Nanobody variants against ribosome hibernation promoting factor

Target, ribosome hibernation promoting factor from Planctomycetota: MQVAITCRHGSIRPELREHITQKAEKLLRYLNTVSEIDVTLEFEGPRVDVEMLVEIDGFHTIVAHVEGEDASATFDKCLHKMEHQVHKYKEKHRDHKHQPSIKDMPTKMDDPIT

Starting nanobody: QVQLVESGGGLVQAGGSLRLSCAASRRSGTIAVMAWFRQAPGKEREFVAKIFIVSGTTTYGDSVKGRFTISRDNAEYLVYLQMDSLKPEDTAVYYCAAADGGDGYTSPGDFDYWGQGTQVTVSS

Folding the sequences together gives this model.
């Protein structure tokens, strides 16, 4: 298992933990070069900071951070930001022709760009 | 806009210690990484250390591993560089840098925000 979730100064309900796990595992399956995903949620009063670290090919780390007040909504925003950065990384380092493209990524209607 | 201010530089004898601080002018909920770089006269900026702001995961340049420690304050606006066992070759202007995202984070081009620098001089 290459997904780790860390909560500091607070906790998340099992439903949110499962949601995070499922979304991170979907990203692993989309990108066969991802070796590890670490999700950190840090709570301070009404504030939560979500960080995602994605390790690619054992060499490259991509990071996204979003601050918010609702853990689930904040994670979804951070995931969207991470997905965008991973796509930019993959286009920058484009493989041979028969690699999966952004069109193959299951992203419809989950999180409109607003 | 985020502004970074370094402090704590000065003159110290070889073998001594200094602690640098970097303060952001305001909280930023999107800064993902902060780092220290240094530049000796006539040389390019050299990566010293970085820290991912939320997780606290750190990485160090080879020349400072085991001697320098980067850390953050729980107040989230402060990053420190503890420099121990200082050598004359550590003499440089030290710069704080920050980025909202991306990858790599060991080259100056990976960072969006920079401080003006603080001088560290290590005498022999």
């Amino acid at each position: 298992m290459q997904v780790a979730i860390t909560c500091r100064h607070g906790s998340i309900r099992p439903e949110l933990r499962e949601h995070i796990t499922q979304k991170a595992e979907k990203l692993l399956r989309y990108l066969n070069t991802v070796s590890e995903i670490d999700v950190t949620l840090e709570f301070e009063g009404p504030r939560v900071d979500v960080e995602m670290l994605v390790e690619i090919d054992g060499f490259h780390t991509i990071v996204a951070h979003v601050e918010g007040e609702d853990a689930s909504a904040t994670f979804d925003k951070c995931l969207h930001k991470m997905e965008h950065q991973v796509h930019k990384y993959k286009e920058k380092h484009r493989d041979h022709k028969h690699q999966p493209s952004i069109k193959d990524m299951p992203t419809k209607m989950d999180d409109p760009i607003t | 806009q985020v502004q970074l201010v370094e402090s704590g530089g000065g003159l110290v004898q070889a073998g001594g210690s200094l602690r640098l601080s970097c303060a952001a002018s305001r909280r930023s909920g999107t800064i993902a990484v902060m780092a220290w770089f240094r530049q000796a006269p006539g040389k390019e900026r050299e990566f010293v250390a970085k820290i991912f702001i939320v997780s606290g995961t750190t990485t160090y340049g080879d020349s400072v591993k085991g001697r320098f420690t980067i850390s953050r304050d729980n107040a989230e606006y402060l990053v420190y560089l503890q420099m121990d066992s200082l050598k004359p070759e550590d003499t440089a202007v030290y710069y704080c840098a920050a980025a909202d995202g991306g990858d790599g984070y060991t080259s100056p081009g990976d960072f969006d925000y920079w401080g003006q620098g603080t001088q560290v001089t290590v005498s022999s």

The site lies mostly on the target's strands, where charged Arg8, Glu42, Glu51 and Glu67 accompany nonpolar Leu53, Ile62 and Val63. Numbering is sequential along each chain, with no antibody scheme. All structures and binding effects here are computed, not measured. Each mutant is made from the incumbent, the best design so far.

Q: Binder Ser55, in CDR2, hydrogen-bonds to target Glu51 through its side chain and to Arg8 and Glu51 through backbone bonds. How does serine 55 to glutamate fare against the incumbent?

A: It is predicted to fare far worse, with no reliable binding arrangement. A carboxylate probably repels Glu51 where the hydroxyl bonded to it.

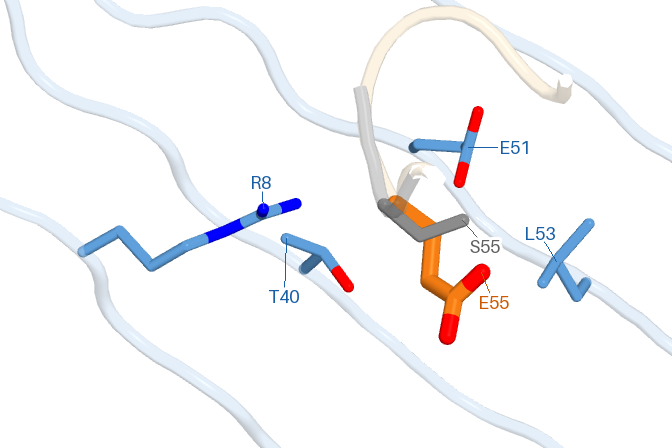
Serine 55 to glutamate near target Arg8 and Glu51, with the old side chain gray, the new one orange and target residues blue. Only one of the repeated predictions is pictured each time, with dashes for its possible hydrogen bonds; the description keeps to bonds found in a majority of the models.

Q: Binder Gly29, in CDR1, makes backbone hydrogen bonds with target His65 and Glu67. Will glycine 29 to arginine, with serine 55 to aspartate, let the binder engage more strongly?

A: No, far less strongly by prediction, and its placement is uncertain. Another acid beside target Glu51 is a plausible cause, though the mutations are not separated.

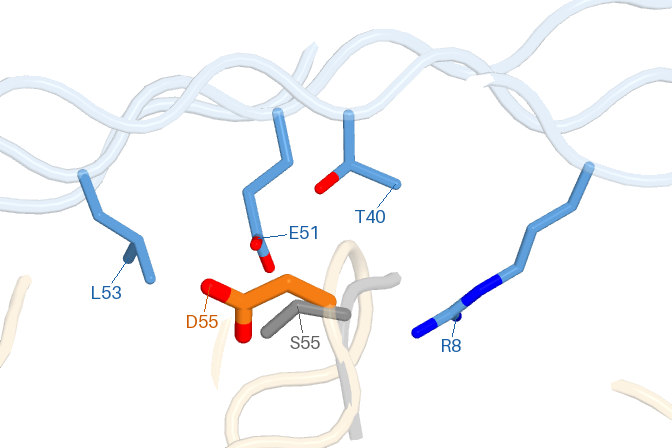
Serine 55 to aspartate, laid onto the earlier pose, near target Arg8 and Glu51.

Q: At those same contacts, what does glycine 29 to arginine with serine 55 to asparagine do to binding?

A: It greatly weakens predicted binding, leaving no dependable pose. Asparagine is neutral, so if position 55 is responsible, size or shape may matter as well as charge.

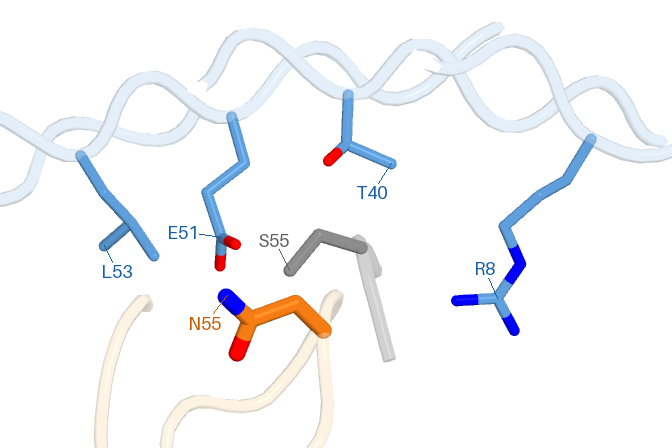
Serine 55 to asparagine near target Arg8 and Glu51.

Q: Binder Thr30 only grazes target His65 and Lys81. Assume threonine 30 to serine and serine 55 to threonine are introduced. Is binding predicted to drop?

A: Yes, steeply, and no convincing complex forms. Threonine retains a hydroxyl, but its extra methyl may crowd target Glu51. The mutation at 30 could also contribute.

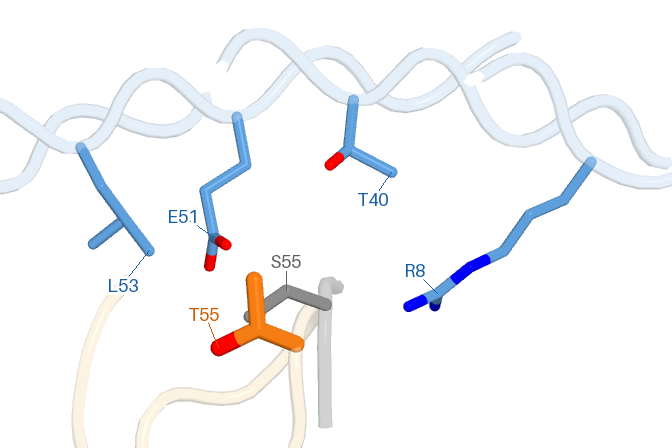
Serine 55 to threonine near target Arg8 and Glu51.

Q: Binder Ile53 brushes target Glu51, as lightly engaged as Thr30. How does threonine 30 to tryptophan with isoleucine 53 to histidine fare?

A: About equally in the prediction, so neither is kept. Trp30 gains a backbone hydrogen bond to target Lys81, and binder Gly102 one to Val63, while His53 stays peripheral. Binder Arg27 loses its salt bridge to target Asp49, perhaps offsetting the gains.

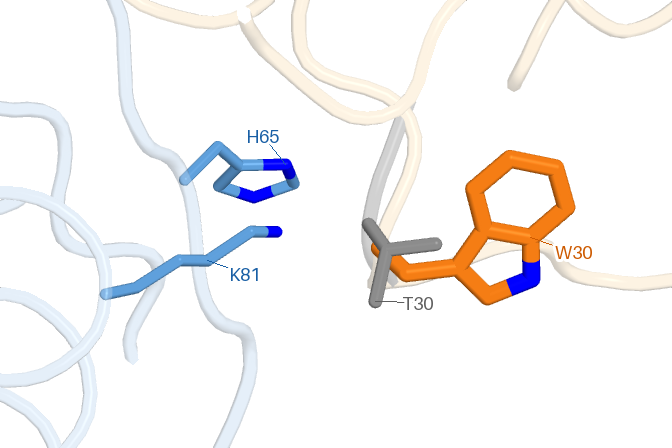
Threonine 30 to tryptophan near target His65 and Lys81.

Q: Binder Val54 nestles against target Thr40, Asp49, Glu51 and His65, with backbone bonds to Arg8 and Glu51. Will valine 54 to arginine tighten binding?

A: No, predicted binding is far weaker, with no trustworthy pose. Despite the nearby acids, arginine is probably too long for this space.

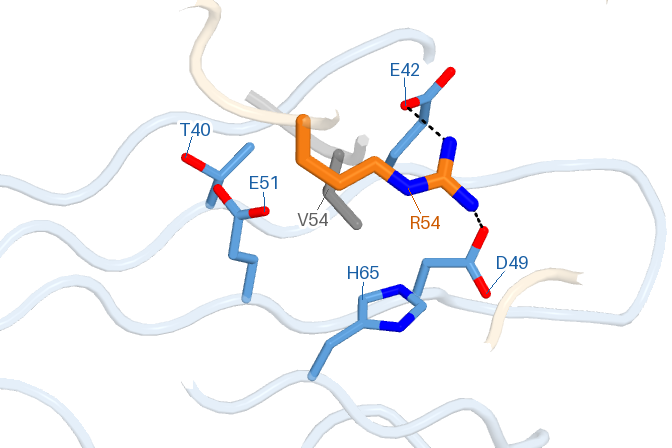
Valine 54 to arginine among target Thr40, Asp49, Glu51 and His65.

Q: Binder Gly56 hardly reaches target Arg8, and Asp103, in CDR3, rests on target His60. What do glycine 56 to arginine and aspartate 103 to leucine do?

A: They strengthen predicted binding, and both enter the incumbent. Arg56, though near the like charge of target Arg8, takes over a salt bridge to Glu42 from binder Arg72. Leu103 lies against target Ile62 and Tyr89, which should suit a nonpolar side chain. Either mutation could supply the gain.

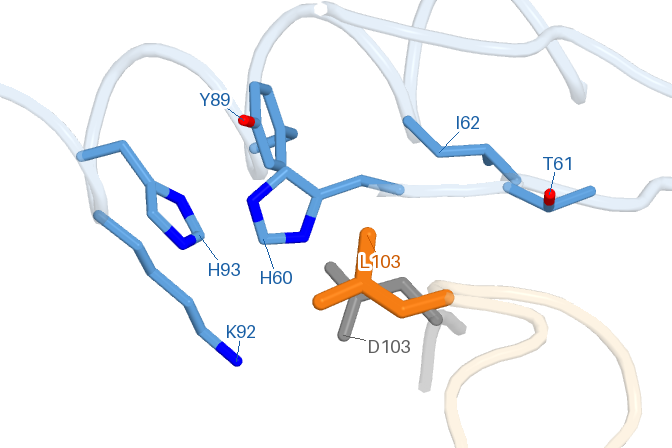
Aspartate 103 to leucine near target His60, Ile62 and Tyr89.

Q: Binder Gly101 skims target Val63 and Gln85, while Leu103 covers Ile62 and Tyr89. With glycine 101 to threonine and leucine 103 to tyrosine, is binding predicted to drop?

A: No, it is predicted to stay level, and the incumbent stands. Thr101 meets target Gln85. Tyr103 keeps leucine's partners, adds His60, and hydrogen-bonds to Lys92 and His93. These polar contacts may only repay the cost of displacing water.

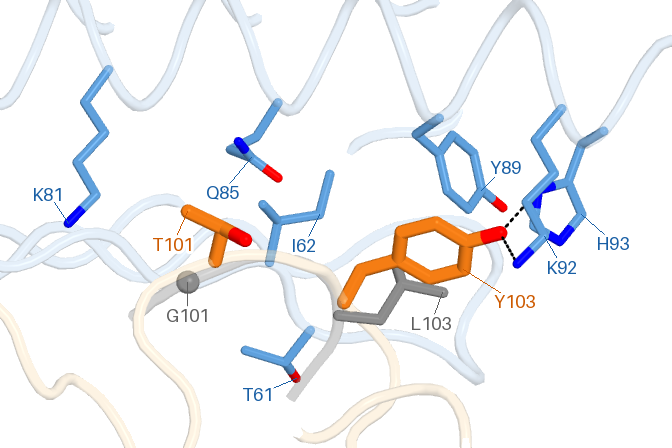
Leucine 103 to tyrosine and glycine 101 to threonine near target Gln85, Tyr89, Lys92 and His93.

Q: Binder Val54 still sits against target Thr40, Glu51 and His65. How does valine 54 to histidine fare?

A: Far worse, as modelled. His54 hydrogen-bonds to target Glu42 and His65, but the binder shifts, losing backbone bonds from Gly29, Ile31 and Asp100 to target Glu67, His65 and Lys81, respectively. Accommodating the ring seems to disrupt the wider fit.

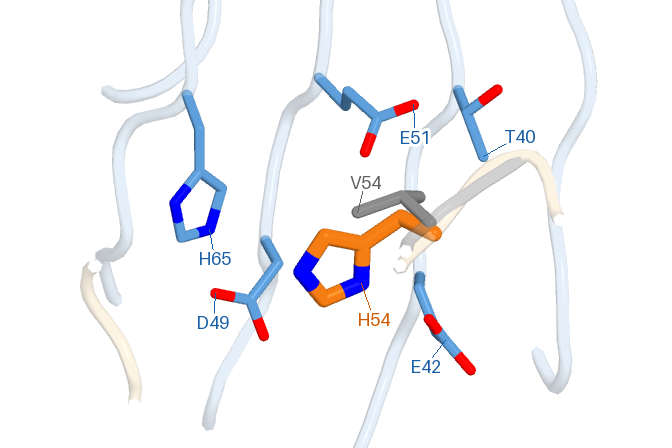
Valine 54 to histidine near target Glu42 and His65, with the old binder laid onto the new pose.

Q: Binder Ala32, in CDR1, touches target Val63. Will alanine 32 to methionine let the binder engage more strongly?

A: No, it is expected to bind far less strongly and cannot be placed reliably. There may be room for little beyond a methyl group.

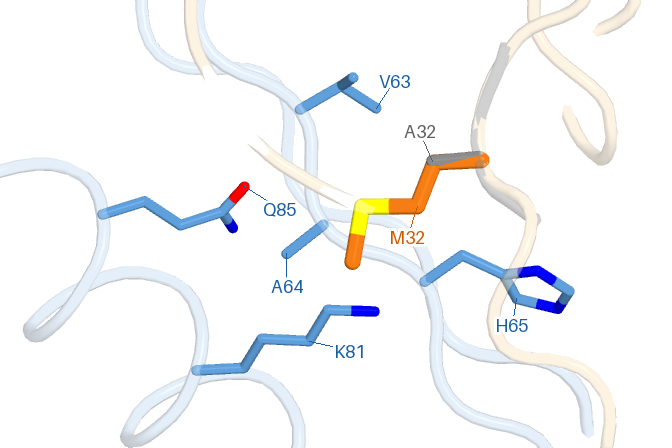
Alanine 32 to methionine, laid onto the earlier pose, near target Val63 and His65.

Q: Binder Phe52, in CDR2, covers target Leu53, Thr61 and Val63, while Gly29 bonds to His65 and Glu67. What do glycine 29 to phenylalanine and phenylalanine 52 to lysine do?

A: They sharply weaken computed binding, and no clear pose emerges. Putting a charge on a largely nonpolar patch is a likely cost, though Phe29 may share the blame.

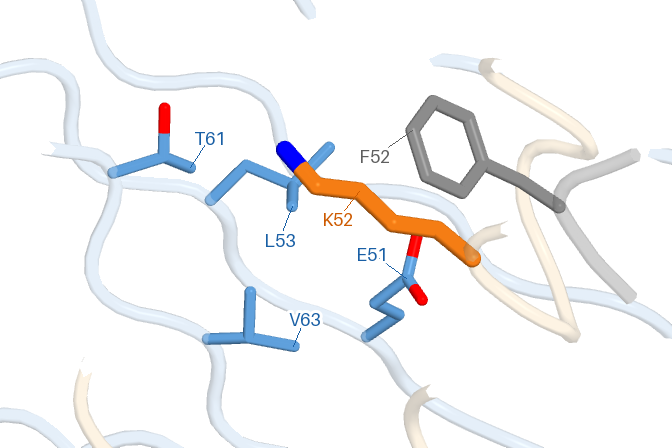
Phenylalanine 52 to lysine near target Leu53, Thr61 and Val63.

Q: Binder Tyr105 now only grazes target Thr61, as Gly101 does Val63 and Gln85. Assume glycine 101 to leucine and tyrosine 105 to threonine. Is binding predicted to drop?

A: Yes, it is predicted to drop. Leu101 leans on target Gln85, and Thr105 scarcely reaches His60. These contacts do not explain the loss.

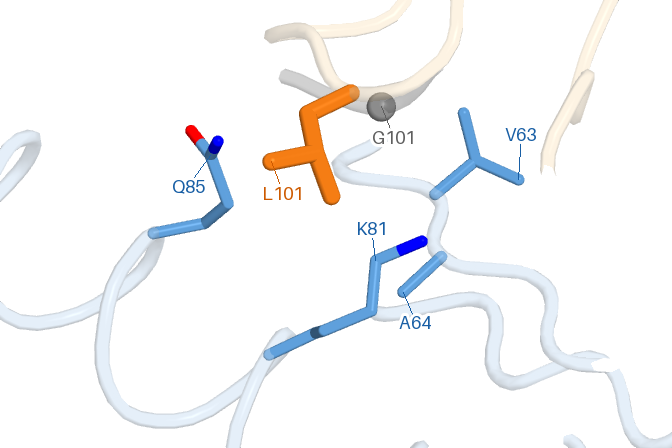
Glycine 101 to leucine near target Val63 and Gln85.

Q: Binder Ala32 abuts target Val63, and Ile53 brushes Glu51. How does alanine 32 to glutamine with isoleucine 53 to valine fare?

A: It is predicted to fare far worse, without a credible pose. The result echoes methionine and suggests crowding at 32, although Val53 is not tested alone.

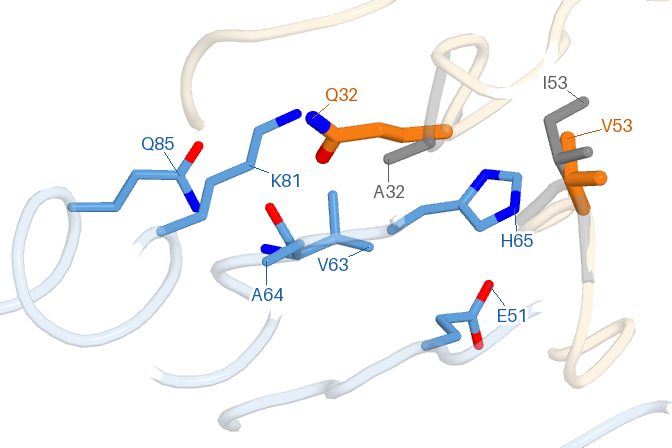
Alanine 32 to glutamine and isoleucine 53 to valine near target Glu51 and Val63.

Q: Binder Ser55 hydrogen-bonds to target Glu51, and Asp100 has a backbone bond to Lys81. Will serine 55 to arginine with aspartate 100 to glutamine strengthen engagement?

A: No, modelled binding is far weaker. Gln100 keeps the backbone bond, and Arg55 forms salt bridges with target Asp38 and Glu51. However, binder Phe52 loses target Thr61, and Val54 loses its backbone bond to Glu51. Arginine's bulk may unsettle its neighbours.

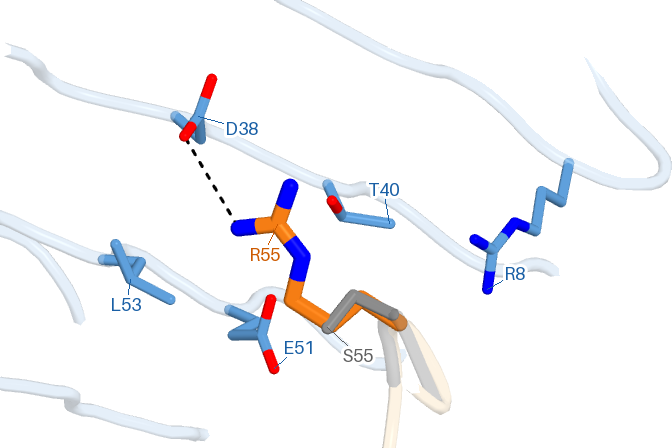
Serine 55 to arginine near target Asp38 and Glu51, with the old binder laid onto the new pose.

Q: Binder Tyr105 remains in light contact with target Thr61. What does tyrosine 105 to glycine do?

A: It strengthens predicted binding and joins the incumbent. Gly105 has no lasting target contact, and binder Leu103 loses target Ile62, so contacts do not account for the gain. Glycine may let CDR3 adopt an easier shape.

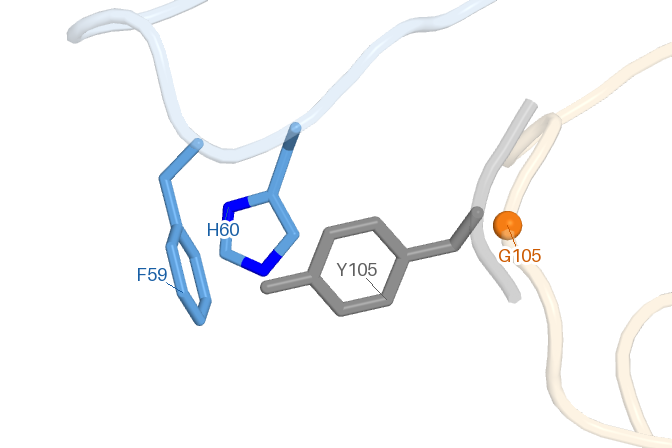
Tyrosine 105 to glycine near target Phe59 and His60.

Q: Binder Gly29 has backbone bonds to target His65 and Glu67, and Gly104 pairs with the backbone of Thr61. Given glycine 29 to arginine and glycine 104 to valine, is binding predicted to drop?

A: No, it is predicted to rise greatly, and both are kept. Arg29 trades its backbone bonds for close contact and a salt bridge with target Glu67, despite nearby Arg47. Val104 keeps the Thr61 bond and may stiffen the loop. Binder Leu103 regains target Ile62, while Asp100 loses its bond to Lys81. Neither mutation is isolated, but the earlier losses with Arg29 now point toward position 55.

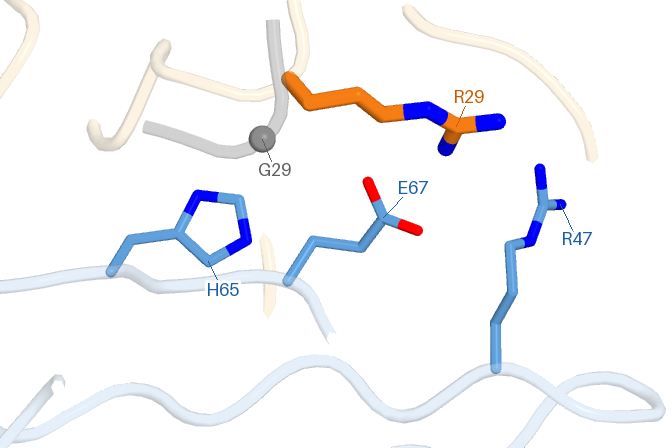
Glycine 29 to arginine near target Arg47, His65 and Glu67.

The best design carries Arg29, Arg56, Leu103, Val104 and Gly105, and is predicted to bind far better than the start: QVQLVESGGGLVQAGGSLRLSCAASRRSRTIAVMAWFRQAPGKEREFVAKIFIVSRTTTYGDSVKGRFTISRDNAEYLVYLQMDSLKPEDTAVYYCAAADGGLVGTSPGDFDYWGQGTQVTVSS

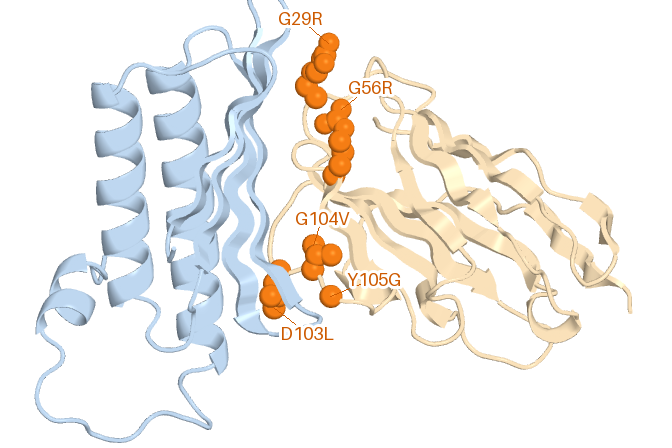
The final complex, with the target pale blue, the binder pale orange and side chains that differ from the start as orange spheres.

The predictions favor a closely fitted binder core: small Ala32 against target Val63, aromatic Phe52 over Leu53, Thr61 and Val63, compact Val54 by Thr40 and His65, and the Ser55 hydroxyl at Glu51. Backbone bonds from binder positions 31, 102 and 104 secure target His65, Val63 and Thr61.

Around that core, they favor binder arginines at 29 and 56 facing target Glu67 and Glu42, leucine or a comparable hydrophobic side chain at 103 against Ile62 and Tyr89, valine at 104 and glycine at 105. Of these gains, only that of Gly105 is shown in isolation. They argue against enlarging binder residues 32 or 54, replacing Ser55 and, less certainly, placing a charge at 52. New hydrogen bonds or salt bridges appear to be a poor trade when they disturb the core.